User: A lone tyrosine, set on a helix among leucines and charged residues, marks this site on acetolactate synthase. The binder is an antibody Fv.

Target: MTCDLELRDFRSIARIVNLAHRFNCRCTRVDATATDDTTTAMFAFDGPALALSRLRAQIDRLMLYEERLTRPPS

Starting Fv: VH: QVQLQQSGAELVKPGASVKLSCTPSGFTYNDPVFQWVKQRPEQGLEWIGRINLLLLSTKYDPKFQGKATITADTSSNTAYLQLSSLTSEDTAVYYCASDDAEEPLTLPFAYWGQGTTVTVSS VL: DIEMTQSPSSLGVSVGEKVTMSCKSSQNLFHSFVGKNMLAWYQQKPGQSPKLLIYWASSRESGVPDRFTGTGSGTDFTLTISSVKAEDLAVYYCQQILSAPLTFGAGTKLELK

This is the structural model for those sequences.
Amino acid sequence: MTCDLELRDFRSIARIVNLAHRFNCRCTRVDATATDDTTTAMFAFDGPALALSRLRAQIDRLMLYEERLTRPPS
Amino acid sequence: QVQLQQSGAELVKPGASVKLSCTPSGFTYNDPVFQWVKQRPEQGLEWIGRINLLLLSTKYDPKFQGKATITADTSSNTAYLQLSSLTSEDTAVYYCASDDAEEPLTLPFAYWGQGTTVTVSS
Amino acid sequence: DIEMTQSPSSLGVSVGEKVTMSCKSSQNLFHSFVGKNMLAWYQQKPGQSPKLLIYWASSRESGVPDRFTGTGSGTDFTLTISSVKAEDLAVYYCQQILSAPLTFGAGTKLELK
């Protein structure tokens, strides 16, 4: 499972990795690029299917608060 | 039982600043999103802003830009609201609220603190 | 900003009556990813903090009596109390939770005759 997040604080990368651990998922890759006013990061996670589903729901919640969540691609 | 405990009442002078706190208990997650709401005496509810403790990101109503500063201490999951350059217009009850993280995508203010009364008097 | 307009501002009723109150938004509140109308209703009794009643326009929060019903979609929403009890004396607020700033309506004050 992969997800892309736009972050304000680089320290939030570690917090998202820790979130995955709390859901019994493993972060296998992080690609992050800092710009002047944002940090973009791609995360890859591995784990049991139910755990990945629960982790996805929490990530979607965070993206909804950031107002970056739109209609999924069909 | 989930609770949001807010700091005590404040009596302050015009031009001063005040910092209010909100601390959760009974939550199963350590990553709440805290909302701050203002209610002037006998008036309605005004959303001030929110902080996402996981991302440390904030959003504000433009009306409170420069008046309100929302911060947090992630080690204690405590959210703060600082109000600066106080005037009589800032006399109000200030609530913190949060969503239920166990029900993602619902996003309403499921839990509310007891409110903190701020009185600005000369 | 999304404006929220509630009507009426106050409403006098007797115990056992059906009550209907309106909330209108200046923009459509439907969120395409969530698939829901991002509208909440709150009850605030005198001297108390607000309490969540309804989310997603029509979903009751846990512990909320079934006499409270939210309906509507898009820009027009209604809260109905099928048989008012004395304990329902409160101000009722709608709020859009689609996009910041998360604006509230001005409230509908329910008064018992």

How do they meet?

Reply: Target Tyr65 lies against H:Val33, H:Arg50, H:Asp99 and H:Leu107. H: and L: mark the antibody's heavy and light chains, target residues have no prefix, and numbering is sequential along each chain. Every structure and outcome here is a prediction, untested by experiment. Each step edits the baseline, the best design so far.

User: Is the effect of H:R50Q on affinity positive, negative, or null?

Reply: Null, as predicted, so the baseline stays. Glutamine keeps the hydrogen bond to Tyr65's backbone but loses the Tyr65 packing and the Glu67 salt bridge. H:Lys59 takes over that bridge, which may compensate.

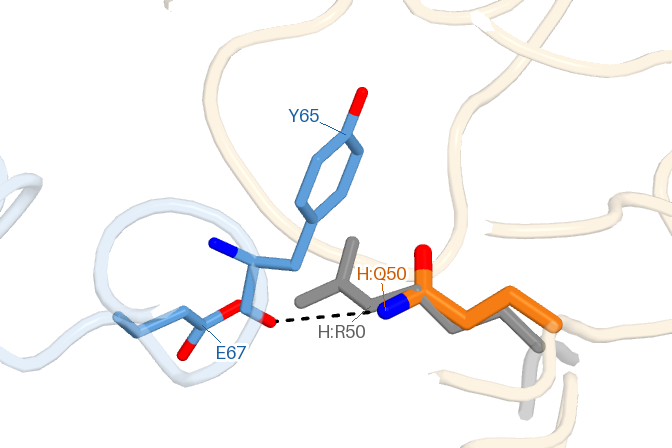
H:R50Q beside Tyr65 and Glu67, with the old side chain gray, the new one orange and target residues blue. Each close-up shows one of several predicted models, with close polar atoms joined by dashes; a bond that most other predictions lack is treated as absent in the text.

User: Would the variant with H:N30M, H:L54Y and L:S32D bind weaker than the baseline, or stronger?

Reply: Weaker, by prediction. H:Tyr54 keeps leucine's contact with Leu62 but trades Arg15 for Leu19 and Arg22. H:Met30 loses a faint contact with Arg22, L:Asp32 only grazes Arg71, and H:Lys59 leaves Glu66. No single edit can be blamed.

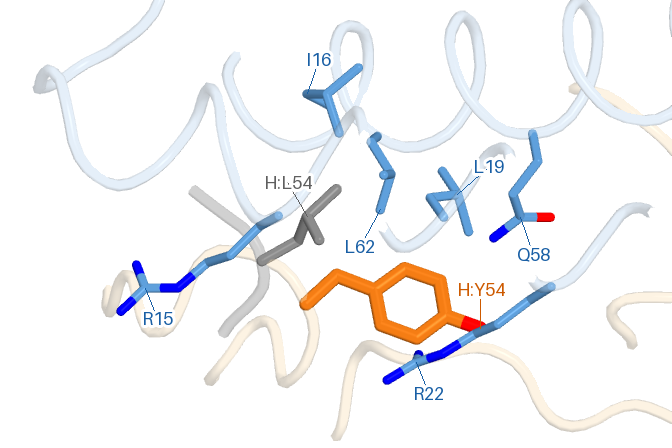
H:L54Y among Arg15, Leu19, Arg22 and Leu62.

User: Is it correct to say that H:N30D outperforms the baseline?

Reply: No; predicted performance is on par. Aspartate turns a glancing contact with Arg22 into a salt bridge, perhaps adding little because H:Asp31 already pairs with that arginine.

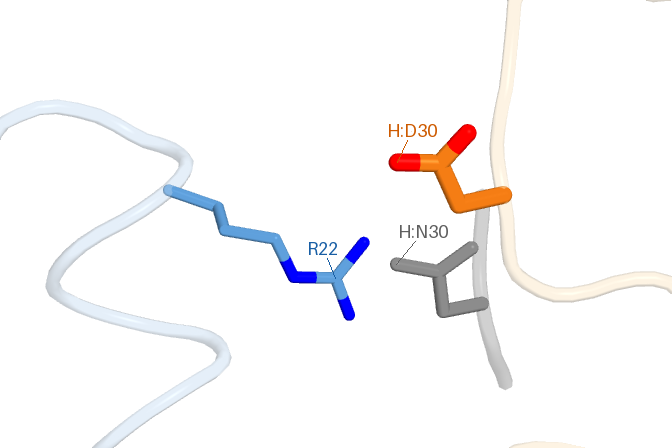
H:N30D next to Arg22.

User: Is L:A100S deleterious to binding?

Reply: No; it is predicted to be advantageous, and it enters the baseline. This CDR-L3 residue keeps its backbone hydrogen bond to Glu67, and the new hydroxyl adds another, a plausible source of the gain. H:Ser57 also settles against Arg8.

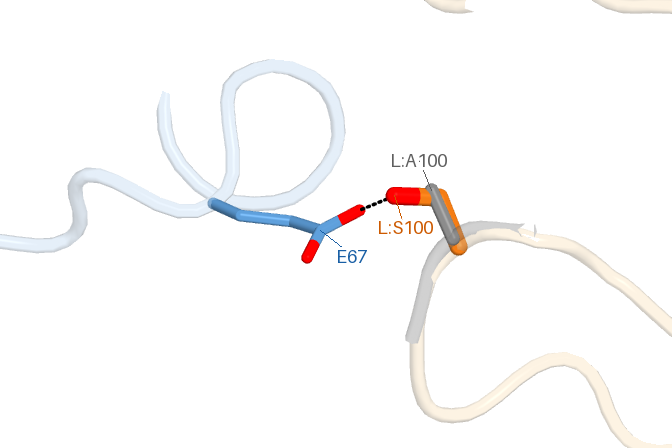
L:A100S next to Glu67.

User: Tell me plainly whether H:N30P, H:A101P and H:L107F together help or harm binding.

Reply: They harm predicted binding. In the current baseline, H:Asn30 hydrogen-bonds to Gln58 and rests on Arg61; proline does neither. H:Pro101 merely brushes Gln58, while H:Phe107 loses leucine's hold on Leu64 and Tyr65. H:Asp31 also switches its salt bridge from Arg22 to Arg61.

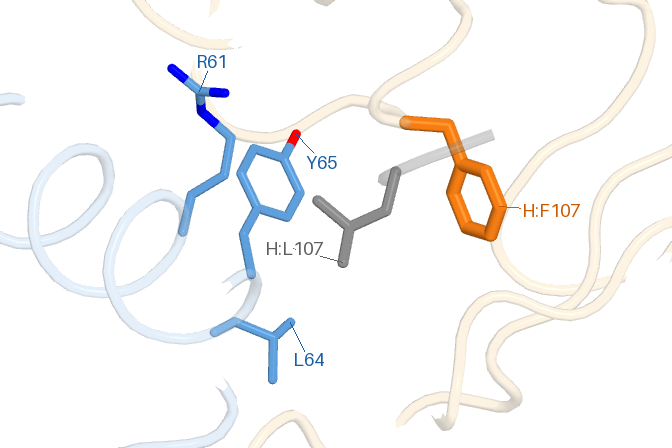
H:L107F with Arg61, Leu64 and Tyr65.

User: Is the combined effect of H:V33M, H:N52K and H:L54Y positive, negative, or null?

Reply: Strongly negative in the prediction, with no reliable placement of the antibody and so no new contacts to read. H:Val33 and H:Leu54 normally sit against Tyr65 and Leu62, respectively, with H:Asn52 nearby. Larger side chains may crowd this patch.

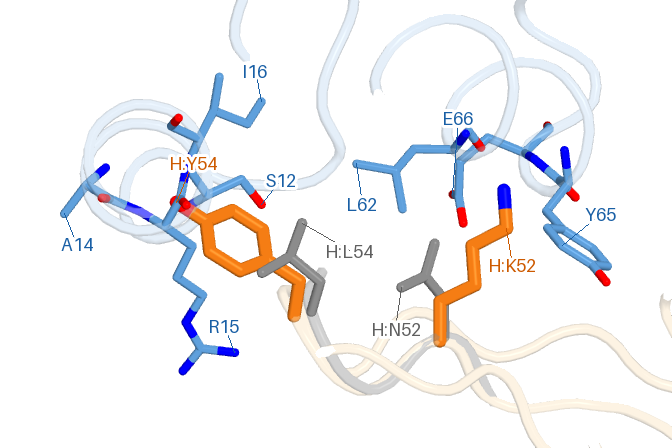
H:L54Y and H:N52K laid onto the baseline's pose near Arg15, Leu62, Tyr65 and Glu66.

User: Would H:D31M, H:K59L and L:F33N make binding weaker or stronger?

Reply: Much weaker, as modelled. H:Met31 gives up the Arg22 salt bridge, and H:Leu59 leaves Glu66 and Glu67 for Leu69 and Thr70. L:Asn33 loses the ring's packing against Asp60, Leu69 and Arg71. Both charge pairing and nonpolar contact probably suffer.

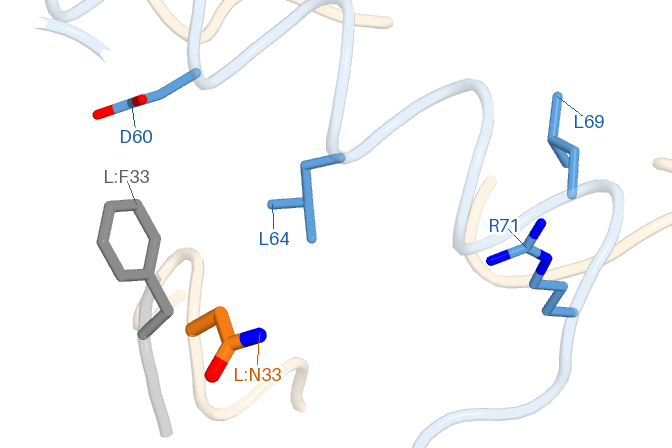
L:F33N with Asp60, Leu64, Leu69 and Arg71.

User: Does L:S100K outperform the baseline?

Reply: No; computed performance is on par, so serine stays. Lysine keeps the backbone bond to Glu67 and replaces the hydroxyl's bond with packing. A new salt bridge from H:Lys59 to Glu66 may help balance the exchange.

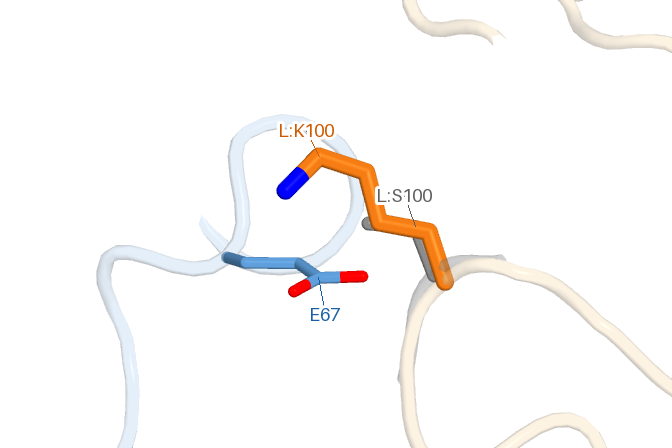
L:S100K beside Glu67.

User: Is combining H:Y29S, H:N52L and H:L54V deleterious?

Reply: No; the prediction improves, and all three join the baseline. In CDR-H2, H:Leu52 presses against Tyr65 and Glu66, where asparagine hardly reaches the target. The smaller H:Val54 releases Arg15 but retains Leu19 and Leu62, and H:Ser29 sheds only faint contacts. H:Arg50 shifts its salt bridge from Glu67 to Glu66, and H:Leu55 gains Leu62. A snugger nonpolar fit may explain the gain, though no edit is isolated.

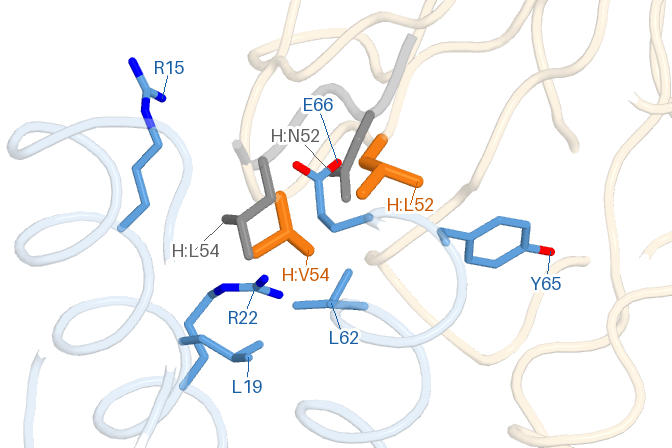
H:L54V and H:N52L with Leu19, Leu62, Tyr65 and Glu66.

User: Plainly, does H:D99S help or harm?

Reply: It harms predicted binding. This CDR-H3 aspartate forms a salt bridge with Arg61 and both hydrogen-bonds to and lies against Tyr65. Serine offers only a hydrogen bond to Arg61, and neighboring loop contacts with Gln58 and Arg61 vanish. The carboxylate's charge and reach both appear to matter.

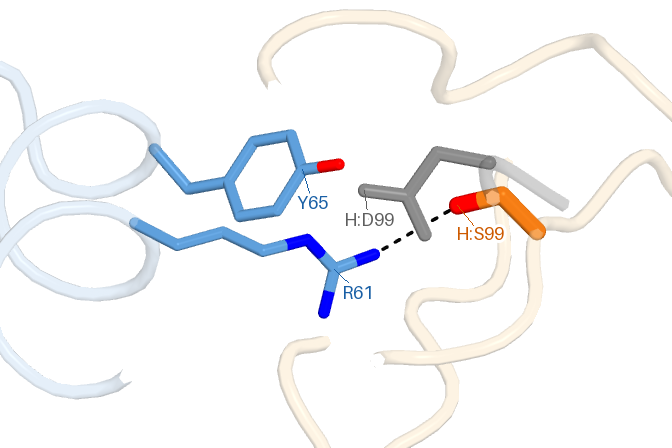
H:D99S with Arg61 and Tyr65.

User: What is the effect of H:P32L, H:L107F and L:S100K on affinity?

Reply: Negative, as computed. H:Phe107 again loses Leu64 and Tyr65, while H:Leu32, like proline, only skims Arg61. L:Lys100 swaps serine's hydrogen bonds to Glu67 for a salt bridge and bonds to Tyr65's backbone. H:Asp99 also stops packing against Tyr65, so lost packing may outweigh the gains.

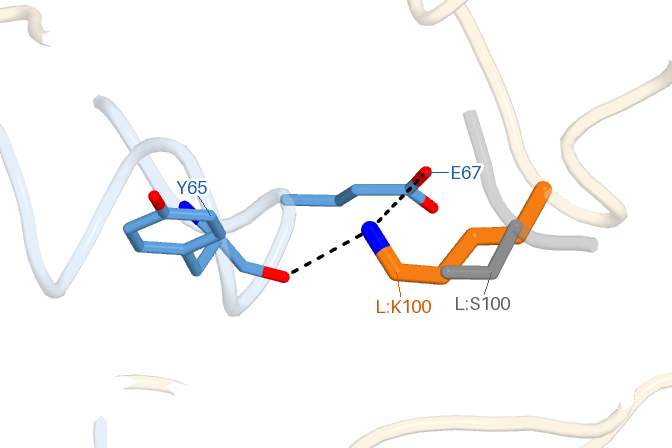
L:S100K with Tyr65 and Glu67.

User: Would H:A101P alone bind weaker or stronger?

Reply: Probably neither; the predictions are roughly equal. Alanine's backbone hydrogen bond to Gln58 survives with proline, which may be why the side chain matters little.

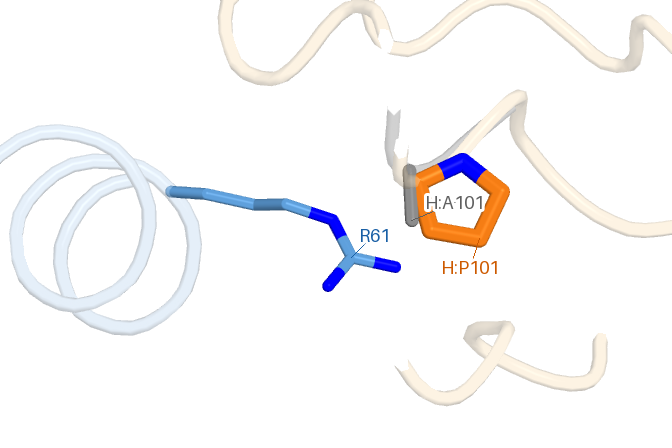
H:A101P near Arg61.

User: Is it correct that the variant with H:A101P, H:T106R and L:F33Y outperforms the baseline?

Reply: No; it is modelled as on par and is not kept. L:Tyr33 preserves the ring's packing against Asp60, Leu69, Arg71, Pro72 and Pro73, adding a hydrogen bond to Asp60. H:Pro101 still bonds to Gln58, H:Arg106 finds no lasting partner, and H:Leu105 loses Leu64.

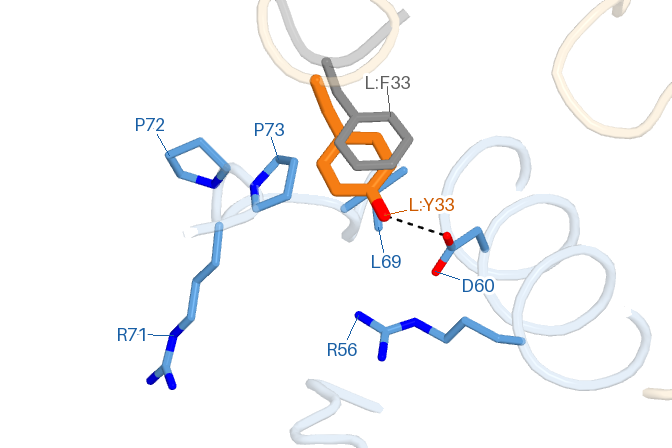
L:F33Y with Asp60, Leu69, Arg71, Pro72 and Pro73.

User: Are H:L55N, L:F33S and L:S100T together deleterious?

Reply: Yes, severely so in the prediction, and no trustworthy pose emerges. In the baseline, H:Leu55 covers Ile16, Leu62 and Glu66, L:Phe33 lies along the target's loop, and L:Ser100 bonds to Glu67. Making two nonpolar anchors polar is a likely cause, but threonine's share is unknown.

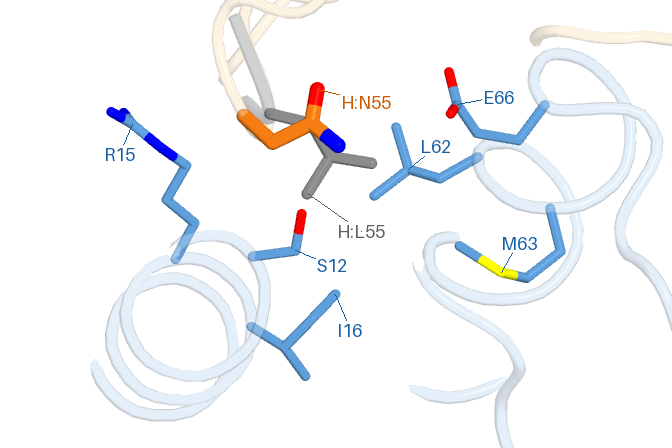
H:L55N laid onto the baseline's pose near Ile16, Leu62 and Glu66.

User: Do H:D31S, H:S57D and H:A101I help or harm?

Reply: They greatly harm expected binding. H:Ser31 bonds to Gln58 but loses Arg22 and Arg61. H:Asp57 forfeits serine's hydrogen bonds to Arg8 and Glu66, whose negative charge may repel it. H:Ile101 touches Gln58 without the former backbone bond.

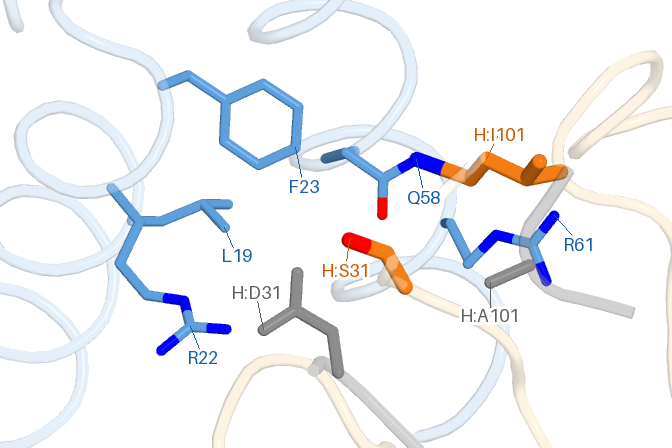
H:D31S and H:A101I with Arg22, Gln58 and Arg61.

User: Is the effect of H:P32L, H:L107F and H:P108Q positive, negative, or null?

Reply: Positive, by prediction, and this becomes the baseline. H:Phe107 now holds Leu64 and Tyr65 and adds Arg61, while H:Phe109 reaches Tyr65. Some other Leu64 packing and the side-chain bond of L:Ser100 are lost. H:Leu32 still only skims Arg61, and H:Gln108 makes no stable contact. Replacing the adjacent H:Pro108 may let the loop seat a ring that fails to settle in earlier steps, but that edit is never tested alone.

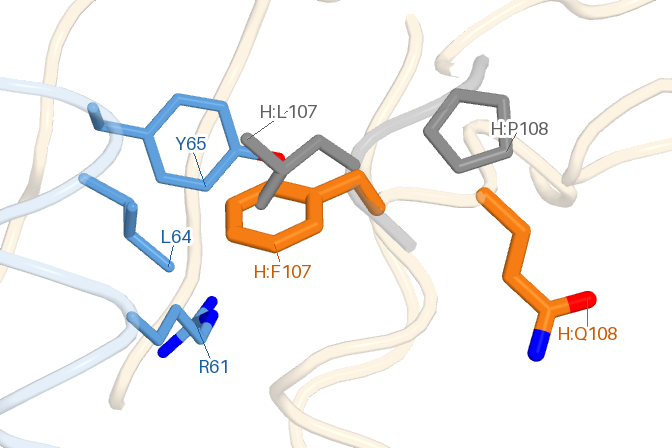
H:L107F and H:P108Q with Arg61, Leu64 and Tyr65.

User: Which design comes out best overall?

Reply: This one, predicted to bind far better than the start. It carries L:A100S, H:Y29S, H:N52L, H:L54V, H:P32L, H:L107F and H:P108Q.

Final Fv: VH: QVQLQQSGAELVKPGASVKLSCTPSGFTSNDLVFQWVKQRPEQGLEWIGRILLVLLSTKYDPKFQGKATITADTSSNTAYLQLSSLTSEDTAVYYCASDDAEEPLTFQFAYWGQGTTVTVSS VL: DIEMTQSPSSLGVSVGEKVTMSCKSSQNLFHSFVGKNMLAWYQQKPGQSPKLLIYWASSRESGVPDRFTGTGSGTDFTLTISSVKAEDLAVYYCQQILSSPLTFGAGTKLELK

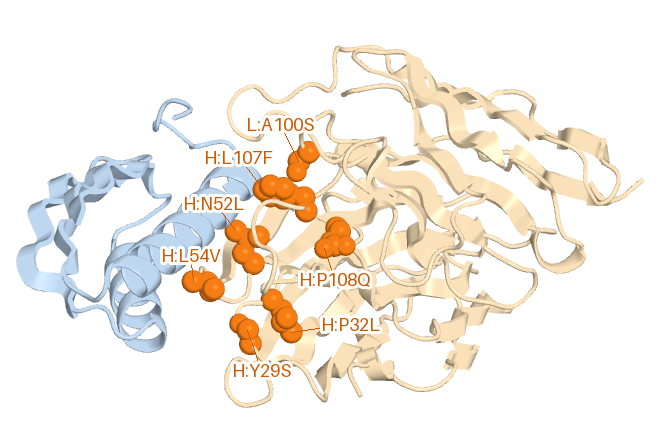
The final complex, with the target pale blue, the binder pale orange and side chains that differ from the start as orange spheres.

User: What does this target want from a binder?

Reply: The predictions favor nonpolar side chains around Tyr65, supplied by H:Val33, H:Leu52, H:Phe107 and H:Phe109, with H:Asp99 linking that tyrosine to Arg61. They favor compact aliphatic residues, H:Val54 and H:Leu55, over Ile16, Leu19 and Leu62, and an aromatic ring at L:33 against the loop. Polar partners complete the site: H:Asp31 for Arg22, H:Ser57 for Arg8 and Glu66, and serine rather than alanine at L:100 for Glu67, though lysine alone does about as well. Only the preferences at H:99 and L:100 rest on single edits.

The predictions disfavor removing the H:Asp99 carboxylate, along with combinations that put tyrosine at H:54, strip the acid from H:31, add one at H:57, or place small polar residues at H:55 or L:33. Phenylalanine at H:107 fits only in the variant that also replaces H:Pro108, and a second acid aimed at Arg22 brings no predicted gain.